The binder in this study covers a helical face of the UPF0146 protein Msm_0894 from Methanobrevibacter, along with the neighboring loops and a bit of strand. It is a nanobody of 116 residues, numbered sequentially along the chain rather than by an antibody scheme. All structures and binding effects here are model predictions, not experimental findings.

Target sequence: MWDDFAEFILTQATENPTRIVEIAVGKFDGVYQYLKRNENIEIIKTDILPNDDEVIKDDITNPNLELYENADIIYSIRPPSELQPHIERLSRKVDGTFIIKPLCNEDLNISSHKVKLKNYKKASFYIL

Starting binder: EVQLVESGGGLVQAGGSLRLFCAASGFTSSPLFMAWLRQAPGKRREWVALIYDDGTIDYADSVKDRFTISRDNAKNTVSLQMNSLKPEDTAIYFCARLDRDGYLLWGQGTQVTVSS

Backbone model:
């Protein structure tokens, strides 16, 4: 499942370098590590409460747009429900492709008409 | 040493056809997917067609029904048949390969120019 999600992101990684941001990071970093293997990928992680030195502090309810405006892909894994509308709002301000992988069996807390459910192998997620 | 080498690009009149080839060498495992992507002047690089390890194929809407991706696993090649070419298909075309360890590689590209 997680390798499949990372594979899908790599199908979207068309630029050299491809710039990626992971928002609202948790303890699991398997997707980040999978993507980071590629020298053509520049990836950063942001969170309001960073839990290690690699995570850049940023509040997506009032984001520093400079972190995202040059990103090709922005993704979030299991973002808290209350942050999901703010991720969607950010998606309207920058040109990158936004991808949300929610908790299993959870509906997104986002106005749904713009959001597309995507299934890729064993992974299911939303593209904004 | 691993390589992807594209060939078959050139100048063609609108409505014409071209066939691109991509030869993969030096790889020790089968790919998770192989693909063609393109970069038109002044534009970002975009996927054109992908062929996955299970044989599933995806096309960009702009080329659907005109382009055909195919793979020959015995020769370790992928090709792109391009029919009904339009001036907006003018681009550098790149072959790409994702290996089983998650490494994405693409070649140096081949120029396709479609004149009106």
């Amino acid at each position: 499942m997680w390798d499949d999600f990372a594979e899908f992101i790599l199908t979207q990684a068309t630029e050299n370098p491809t710039r990626i941001v992971e928002i609202a990071v948790g303890k699991f970093d398997g997707v980040y590590q999978y993507l980071k293997r590629n020298e053509n990928i520049e990836i950063i992680k942001t969170d309001i409460l960073p839990n290690d030195d690699e995570v850049i502090k940023d509040d997506i309810t009032n984001p520093n747009l400079e972190l995202y405006e040059n990103a090709d892909i922005i993704y979030s894994i299991r973002p808290p429900s209350e942050l999901q509308p703010h991720i969607e709002r950010l998606s309207r301000k920058v040109d990158g492709t936004f991808i949300i992988k929610p908790l299993c069996n959870e509906d997104l807390n986002i106005s749904s008409h713009k959001v597309k459910l995507k299934n890729y192998k064993k992974a299911s997620f939303y593209i904004l | 040493e691993v390589q992807l080498v594209e060939s078959g690009g050139g100048l063609v009149q609108a409505g014409g056809s071209l066939r691109l080839f991509c030869a993969a060498s030096g790889f020790t495992s089968s790919p998770l997917f192989m693909a063609w992507l393109r970069q038109a002047p002044g534009k970002r690089r975009e996927w054109v067609a992908l062929i996955y390890d299970d044989g599933t194929i995806d096309y960009a809407d702009s080329v659907k029904d005109r382009f055909t991706i195919s793979r020959d696993n015995a020769k370790n090649t992928v090709s792109l048949q391009m029919n009904s070419l339009k001036p907006e298909d003018t681009a550098i075309y790149f072959c790409a390969r994702l290996d089983r360890d998650g490494y994405l590689l693409w070649g140096q590209g081949t120029q396709v120019t479609v004149s009106s």

The target's first helix presents Glu7, Leu10 and Thr11, followed by a loop carrying Thr14, Glu15 and Asn16. Another helix holds Tyr34 and Arg37, with Asn38 just beyond, while Tyr120 and Lys121 form a further patch. The nanobody meets this surface with its three binding loops, CDR1 to CDR3, and part of its framework. Each design is built on the current lead, initially the starting binder, and compared with it.

Is L32I+F33E+L50Q expected to raise or lower affinity? It is expected to lower it sharply. In the current lead, CDR1's Leu32 rests against the target's Glu7, while Phe33 and CDR2's Leu50 cover the target's Thr11. The variant has no reliable modelled pose. Making both partners of Thr11 polar, with one new negative charge near Glu7, plausibly spoils a nonpolar contact.

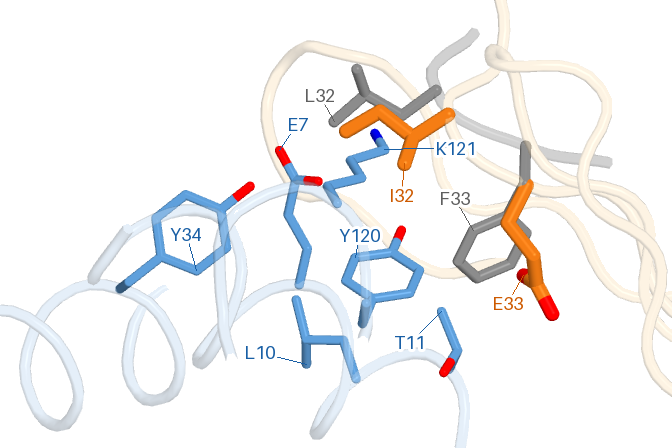
L32I+F33E near the target's Glu7, Leu10 and Thr11, with old side chains gray, new ones orange and target residues blue. Each close-up shows one of several predicted models, with close polar atoms joined by dashes; the text follows the consensus of the predictions, so the two can differ.

Should you prioritize F33G+L104F when choosing binders to make? No, predicted binding falls steeply, and the binder cannot be placed with confidence. Glycine removes the ring that covered the target's Thr11. CDR3's Leu104 makes a backbone hydrogen bond to the target's Asn38, which a bulkier phenylalanine might disturb, but either change could be responsible.

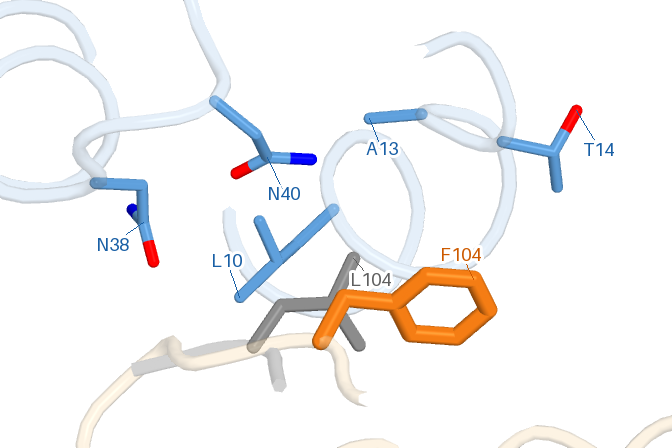
L104F beside the target's Leu10, Thr14 and Asn38.

Is it correct to say that G102E+L104H outperforms the current lead? No, it is predicted to bind far less well. Both CDR3 positions originally form backbone hydrogen bonds with the target's Asn38. Such bonds need no particular side chain, but they do need a well-placed loop, and these polar replacements may shift it. No dependable pose emerges to check that idea.

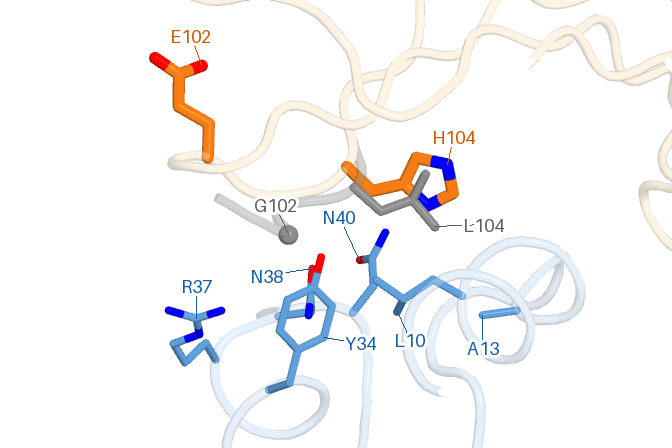
G102E+L104H near the target's Tyr34, Arg37 and Asn38.

Would you expect G102R+Y103F to strengthen or weaken binding? Expect it to weaken binding greatly, leaving the pose uncertain. The binder's Gly102 bonds to the target's Asn38, and Tyr103 lies against its Arg37. Phenylalanine removes only a hydroxyl, whereas arginine brings a long, positive side chain close to Arg37, so repulsion is one possible cause.

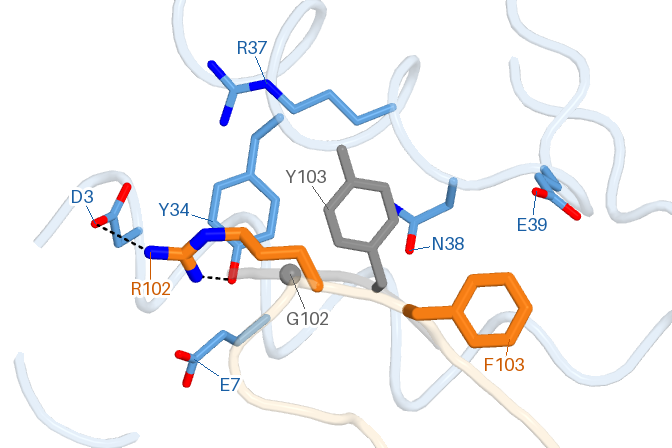
G102R+Y103F near the target's Tyr34, Arg37 and Asn38.

Does L32M+D53E+Y103F deserve priority? No, computed binding drops heavily. These changes look mild: methionine keeps the binder nonpolar opposite the target's Glu7, glutamate keeps the charge that CDR2's Asp53 pairs with Lys121, and phenylalanine keeps a ring for Arg37. Yet no convincing pose results, and the original contacts do not explain why.

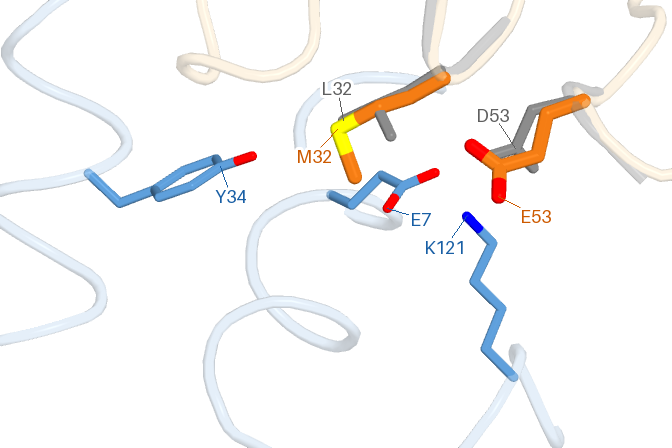
L32M+D53E with the target's Glu7, Tyr34 and Lys121.

Can we say that L32Y+G102T beats the current lead? No, the prediction puts it far behind, without a settled pose. A large ring replaces the binder's leucine against the target's Glu7, and branched threonine restricts the backbone where glycine bonded to the target's Asn38. A poorer fit in either loop could account for the loss.

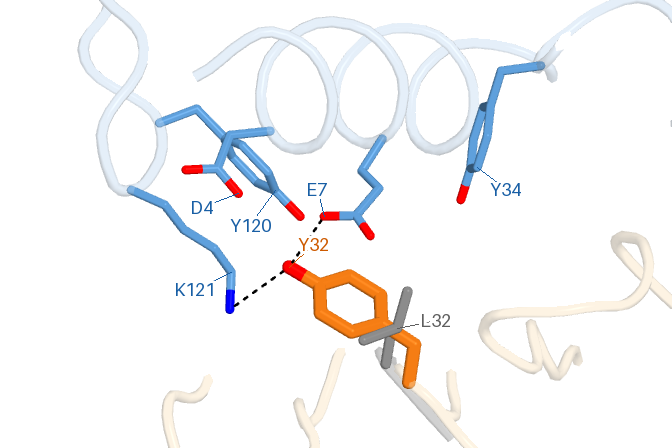
L32Y near the target's Asp4, Glu7 and Tyr34.

Is G102S+Y103W likely to enhance or reduce affinity? A large reduction is predicted. Serine adds a polar group where the binder meets the target's Asn38, and tryptophan enlarges the ring lying on Arg37. The pair may not suit this stretch of CDR3, although the modelled placement is too uncertain to show how.

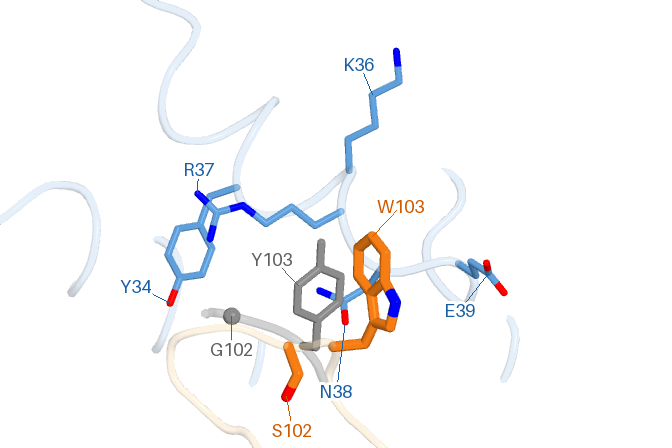
G102S+Y103W laid onto the current lead's pose, beside the target's Arg37 and Asn38.

Should Y52R+D53N+Y103M go on your shortlist? No, predicted binding is much weaker and the pose unresolved. CDR2 gives up both the ring that touches the target's Tyr120 and the negative charge that pairs with Lys121, and it gains a positive charge near that lysine. This seems unfavorable, though the effect of methionine opposite the target's Arg37 cannot be separated out.

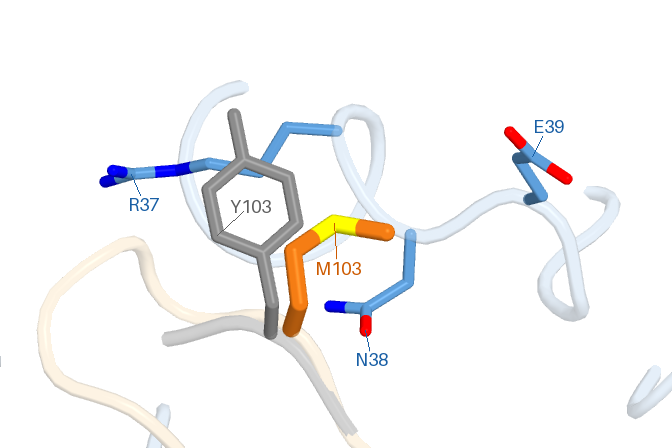
Y103M beside the target's Arg37, Asn38 and Glu39.

Is it fair to say that F33L+Y52K outperforms the current lead? No, it is expected to do far worse. Leucine offers the target's Thr11 less surface than phenylalanine does, while lysine puts a charge where tyrosine met the target's Tyr120. With no trustworthy pose, lost packing and repulsion from the target's Lys121 both remain possibilities.

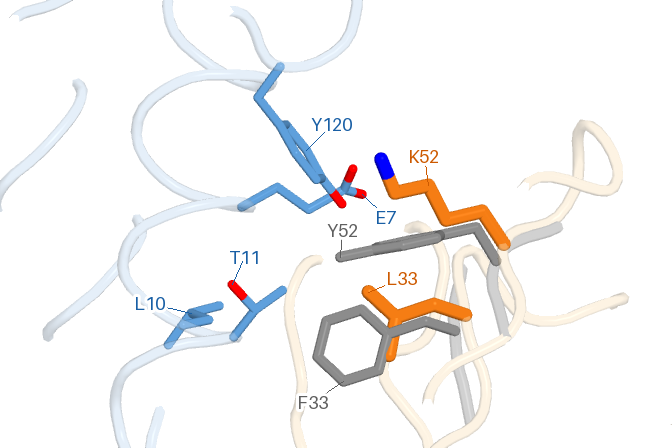
F33L+Y52K near the target's Leu10, Thr11 and Tyr120.

Is T56S+D101N+Y103I expected to raise or lower affinity? It is expected to raise it, and this design becomes the current lead. In CDR3, Asn101 keeps aspartate's backbone hydrogen bond to the target's Arg37, and Ile103 takes over tyrosine's packing against the same residue. CDR2's position 56 makes no lasting contact before or after. Isoleucine may suit the arginine's nonpolar stem, but the contacts are unchanged and do not reveal which change helps.

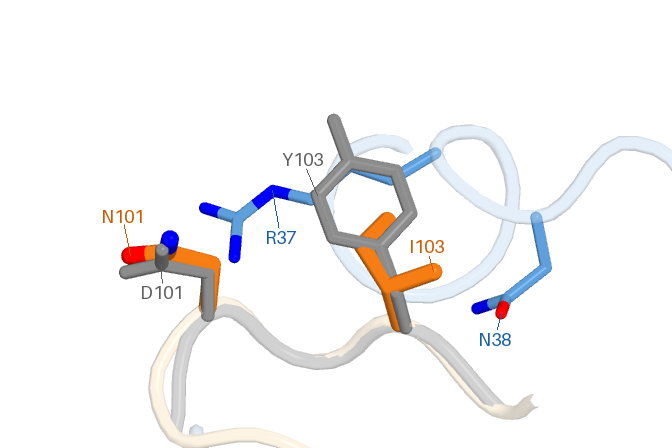
D101N+Y103I beside the target's Arg37 and Asn38.

Should you prioritize F33R+L98G? No, predicted binding falls a long way, and no credible pose remains. The binder's Phe33 covers the target's Thr11, and CDR3's Leu98 sits against Glu7 and Leu10. Replacing one with a charged residue and stripping the other's side chain probably removes much of the nonpolar grip on this helix.

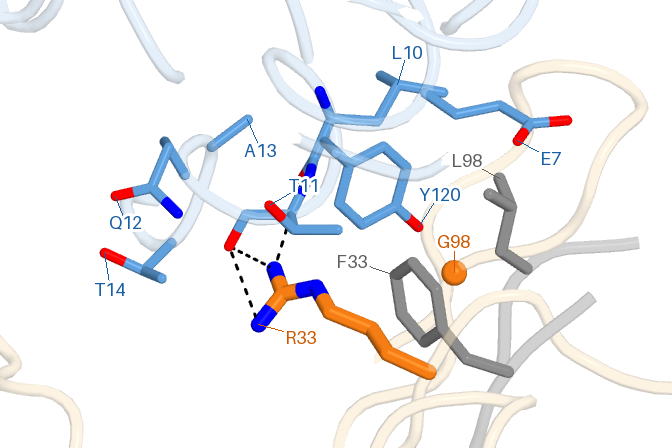
F33R+L98G near the target's Glu7, Leu10 and Thr11.

Is it correct to say that Y52R+D53T outperforms the current lead? No, it is predicted to bind less well. The binder's Arg52 hydrogen-bonds to the target's Tyr120 and packs against Lys121, but Thr53 has no stable contact, so the salt bridge is gone. Elsewhere, the binder's Phe33 replaces Leu32 against the target's Glu7, and its Arg45 gains a hydrogen bond to the backbone of Thr14. The new contacts apparently fail to repay the lost ones.

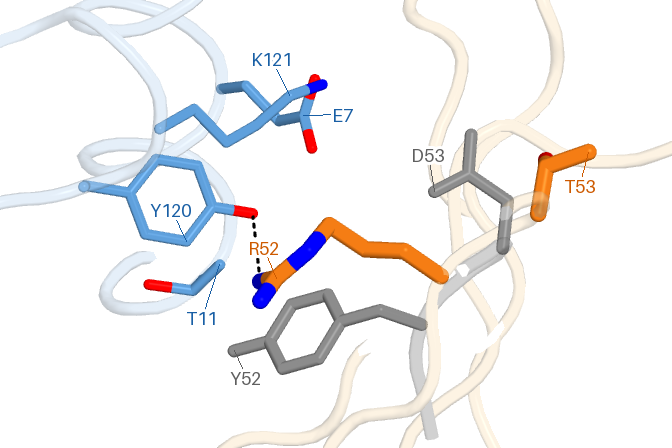
Y52R+D53T with the target's Tyr120 and Lys121.

Would you expect Y52L+G102L to strengthen or weaken binding? Expect it to strengthen binding, so both changes carry forward. The binder's Leu52 still lies against the target's Tyr120. Leu102 keeps the backbone bond to Asn38 and adds packing against the target's Asp3, Glu7, Leu10 and Tyr34, while the binder's Phe33 also reaches Glu7. Position 102 can therefore hold a sizable side chain, though the gain could come from either leucine.

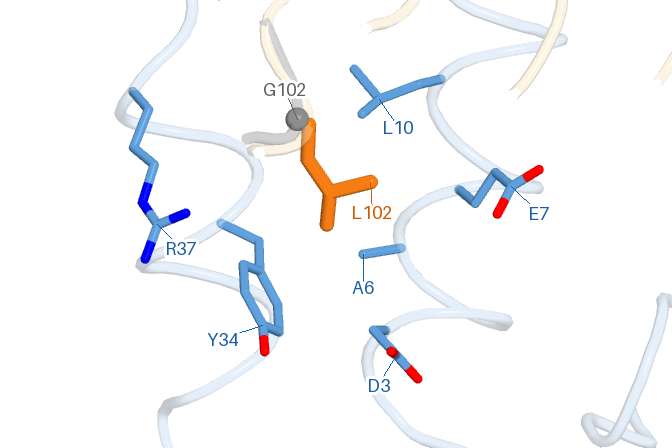
G102L among the target's Asp3, Glu7, Leu10 and Tyr34.

Does L98Q+I103S deserve priority? No, computed binding is far weaker, with no clear pose. Both CDR3 positions turn polar: Leu98 had rested on the target's Glu7 and Leu10, and Ile103 on its Arg37. Even charged residues have hydrocarbon stems, and glutamine and serine probably cover them less well.

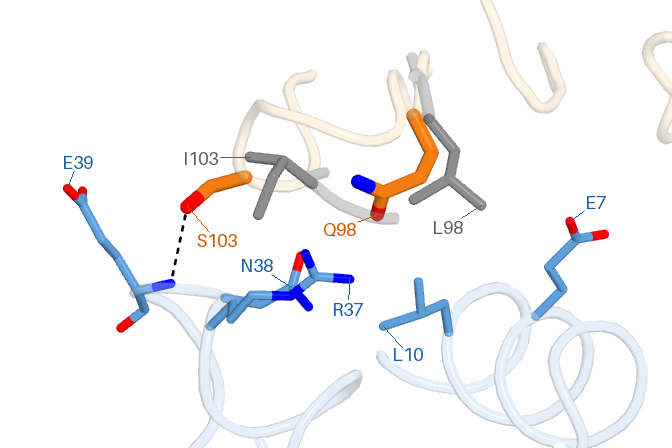
L98Q+I103S near the target's Glu7, Leu10 and Arg37.

Can we say that M34E+L102G beats the current lead? Yes, it is predicted to bind better and takes its place. Restoring the binder's Gly102 gives up the packing against the target's Asp3, Glu7, Leu10 and Tyr34 but preserves the bond to Asn38. The binder's position 34, in CDR1, has no consistent target contact as methionine or glutamate. The contacts do not explain the gain, but the extra packing is evidently dispensable in this combination.

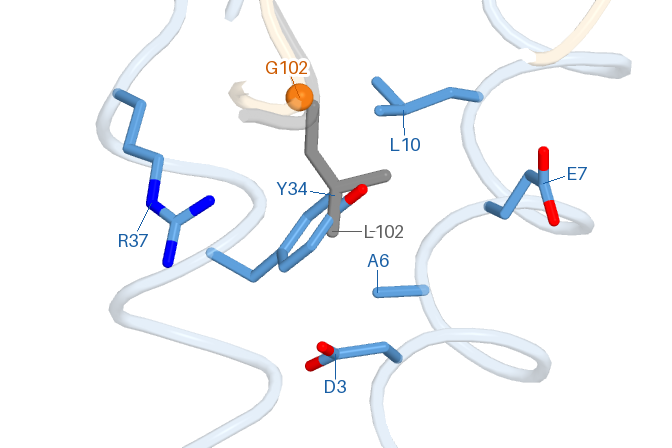
L102G beside the target's Asp3, Glu7, Leu10 and Tyr34.

Is L32V+L98K likely to enhance or reduce affinity? It is predicted to reduce it greatly. The binder's Val32 still touches the target's Glu7, while Lys98 keeps Leu10 but trades Glu7 for the target's Tyr34, forming no salt bridge. The binder's Asn101 and Gly102 lose their backbone bonds to Arg37 and Asn38, which suggests that CDR3 is pushed out of position.

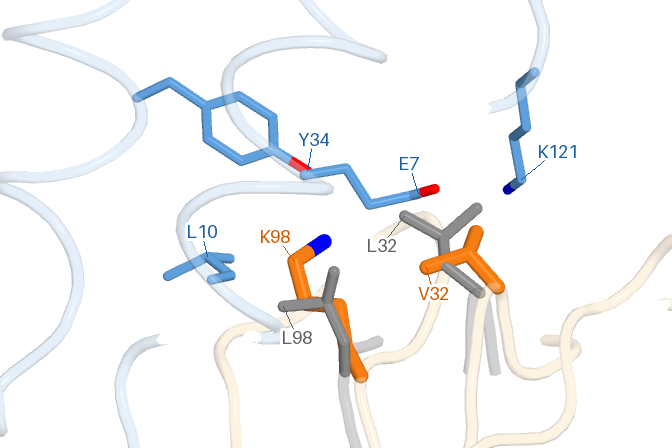
L32V+L98K near the target's Glu7, Leu10 and Tyr34.

Should L32N+L52Y go on your shortlist? No, predicted binding falls sharply. The binder's Asn32 still meets the target's Glu7, and the restored Tyr52 still meets Tyr120, but the binder's Phe33 loses the contact it has with the target's Leu10 in the current lead. A polar neighbor may unsettle that ring, although the return to tyrosine could also contribute.

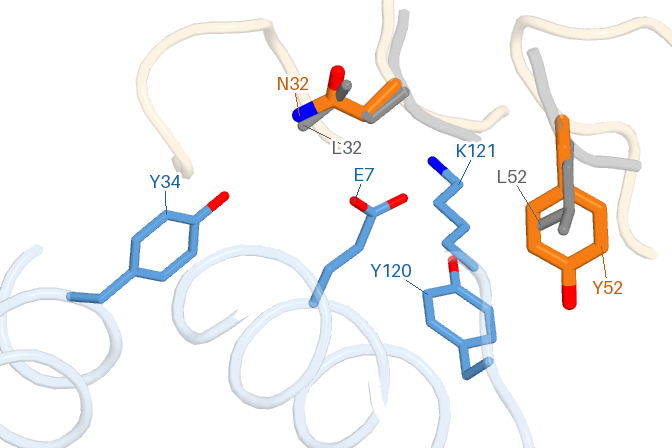
L32N+L52Y with the target's Glu7, Tyr120 and Lys121.

The best design overall carries M34E+Y52L+T56S+D101N+Y103I. It has a confidently modelled interface and is predicted to bind far better than the starting binder.

Final binder: EVQLVESGGGLVQAGGSLRLFCAASGFTSSPLFEAWLRQAPGKRREWVALILDDGSIDYADSVKDRFTISRDNAKNTVSLQMNSLKPEDTAIYFCARLDRNGILLWGQGTQVTVSS

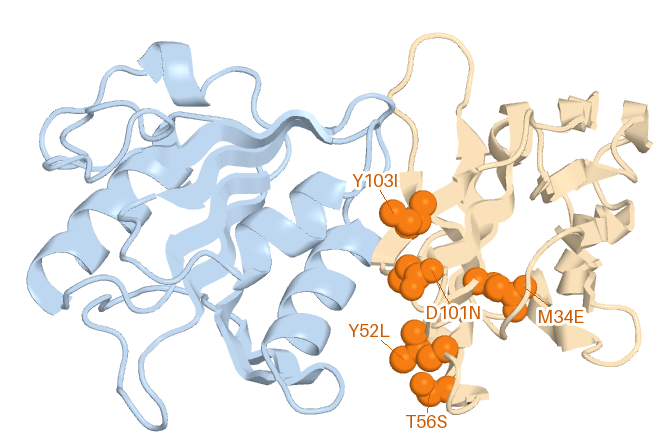
The whole final complex, with the target pale blue, the binder pale orange and side chains that differ from the start as orange spheres.

What does this target want? The predictions favor nonpolar cover for its first helix: the binder's Leu32 on Glu7, Phe33 on Leu10 and Thr11, Leu50 on Thr11, and Leu98 on Glu7 and Leu10. Every design altering these positions fares much worse, even with conservative replacements, although none tests a change alone.

At the target's Arg37 and Asn38, they favor backbone hydrogen bonds from the binder's Asn101, Gly102 and Leu104, with Ile103 against the arginine's side chain. Position 102 also accepts leucine, whereas its polar and charged replacements appear only in poorer designs. In CDR2, the preferred pair is nonpolar Leu52 on the target's Tyr120 and acidic Asp53 opposite Lys121.

The framework completes the modelled interface at positions that are never varied. The binder's Arg44 forms salt bridges with the target's Glu15 and Asp72, its Arg45 makes backbone bonds to Thr14 and Glu15, and its Leu37 and Trp106 pack on Thr14, with the tryptophan extending to Glu15 and Asn16.

The predictions argue against polar or charged replacements over the first helix, positive charge at binder position 52, giving up Asp53, and changes that loosen CDR3's backbone bonds.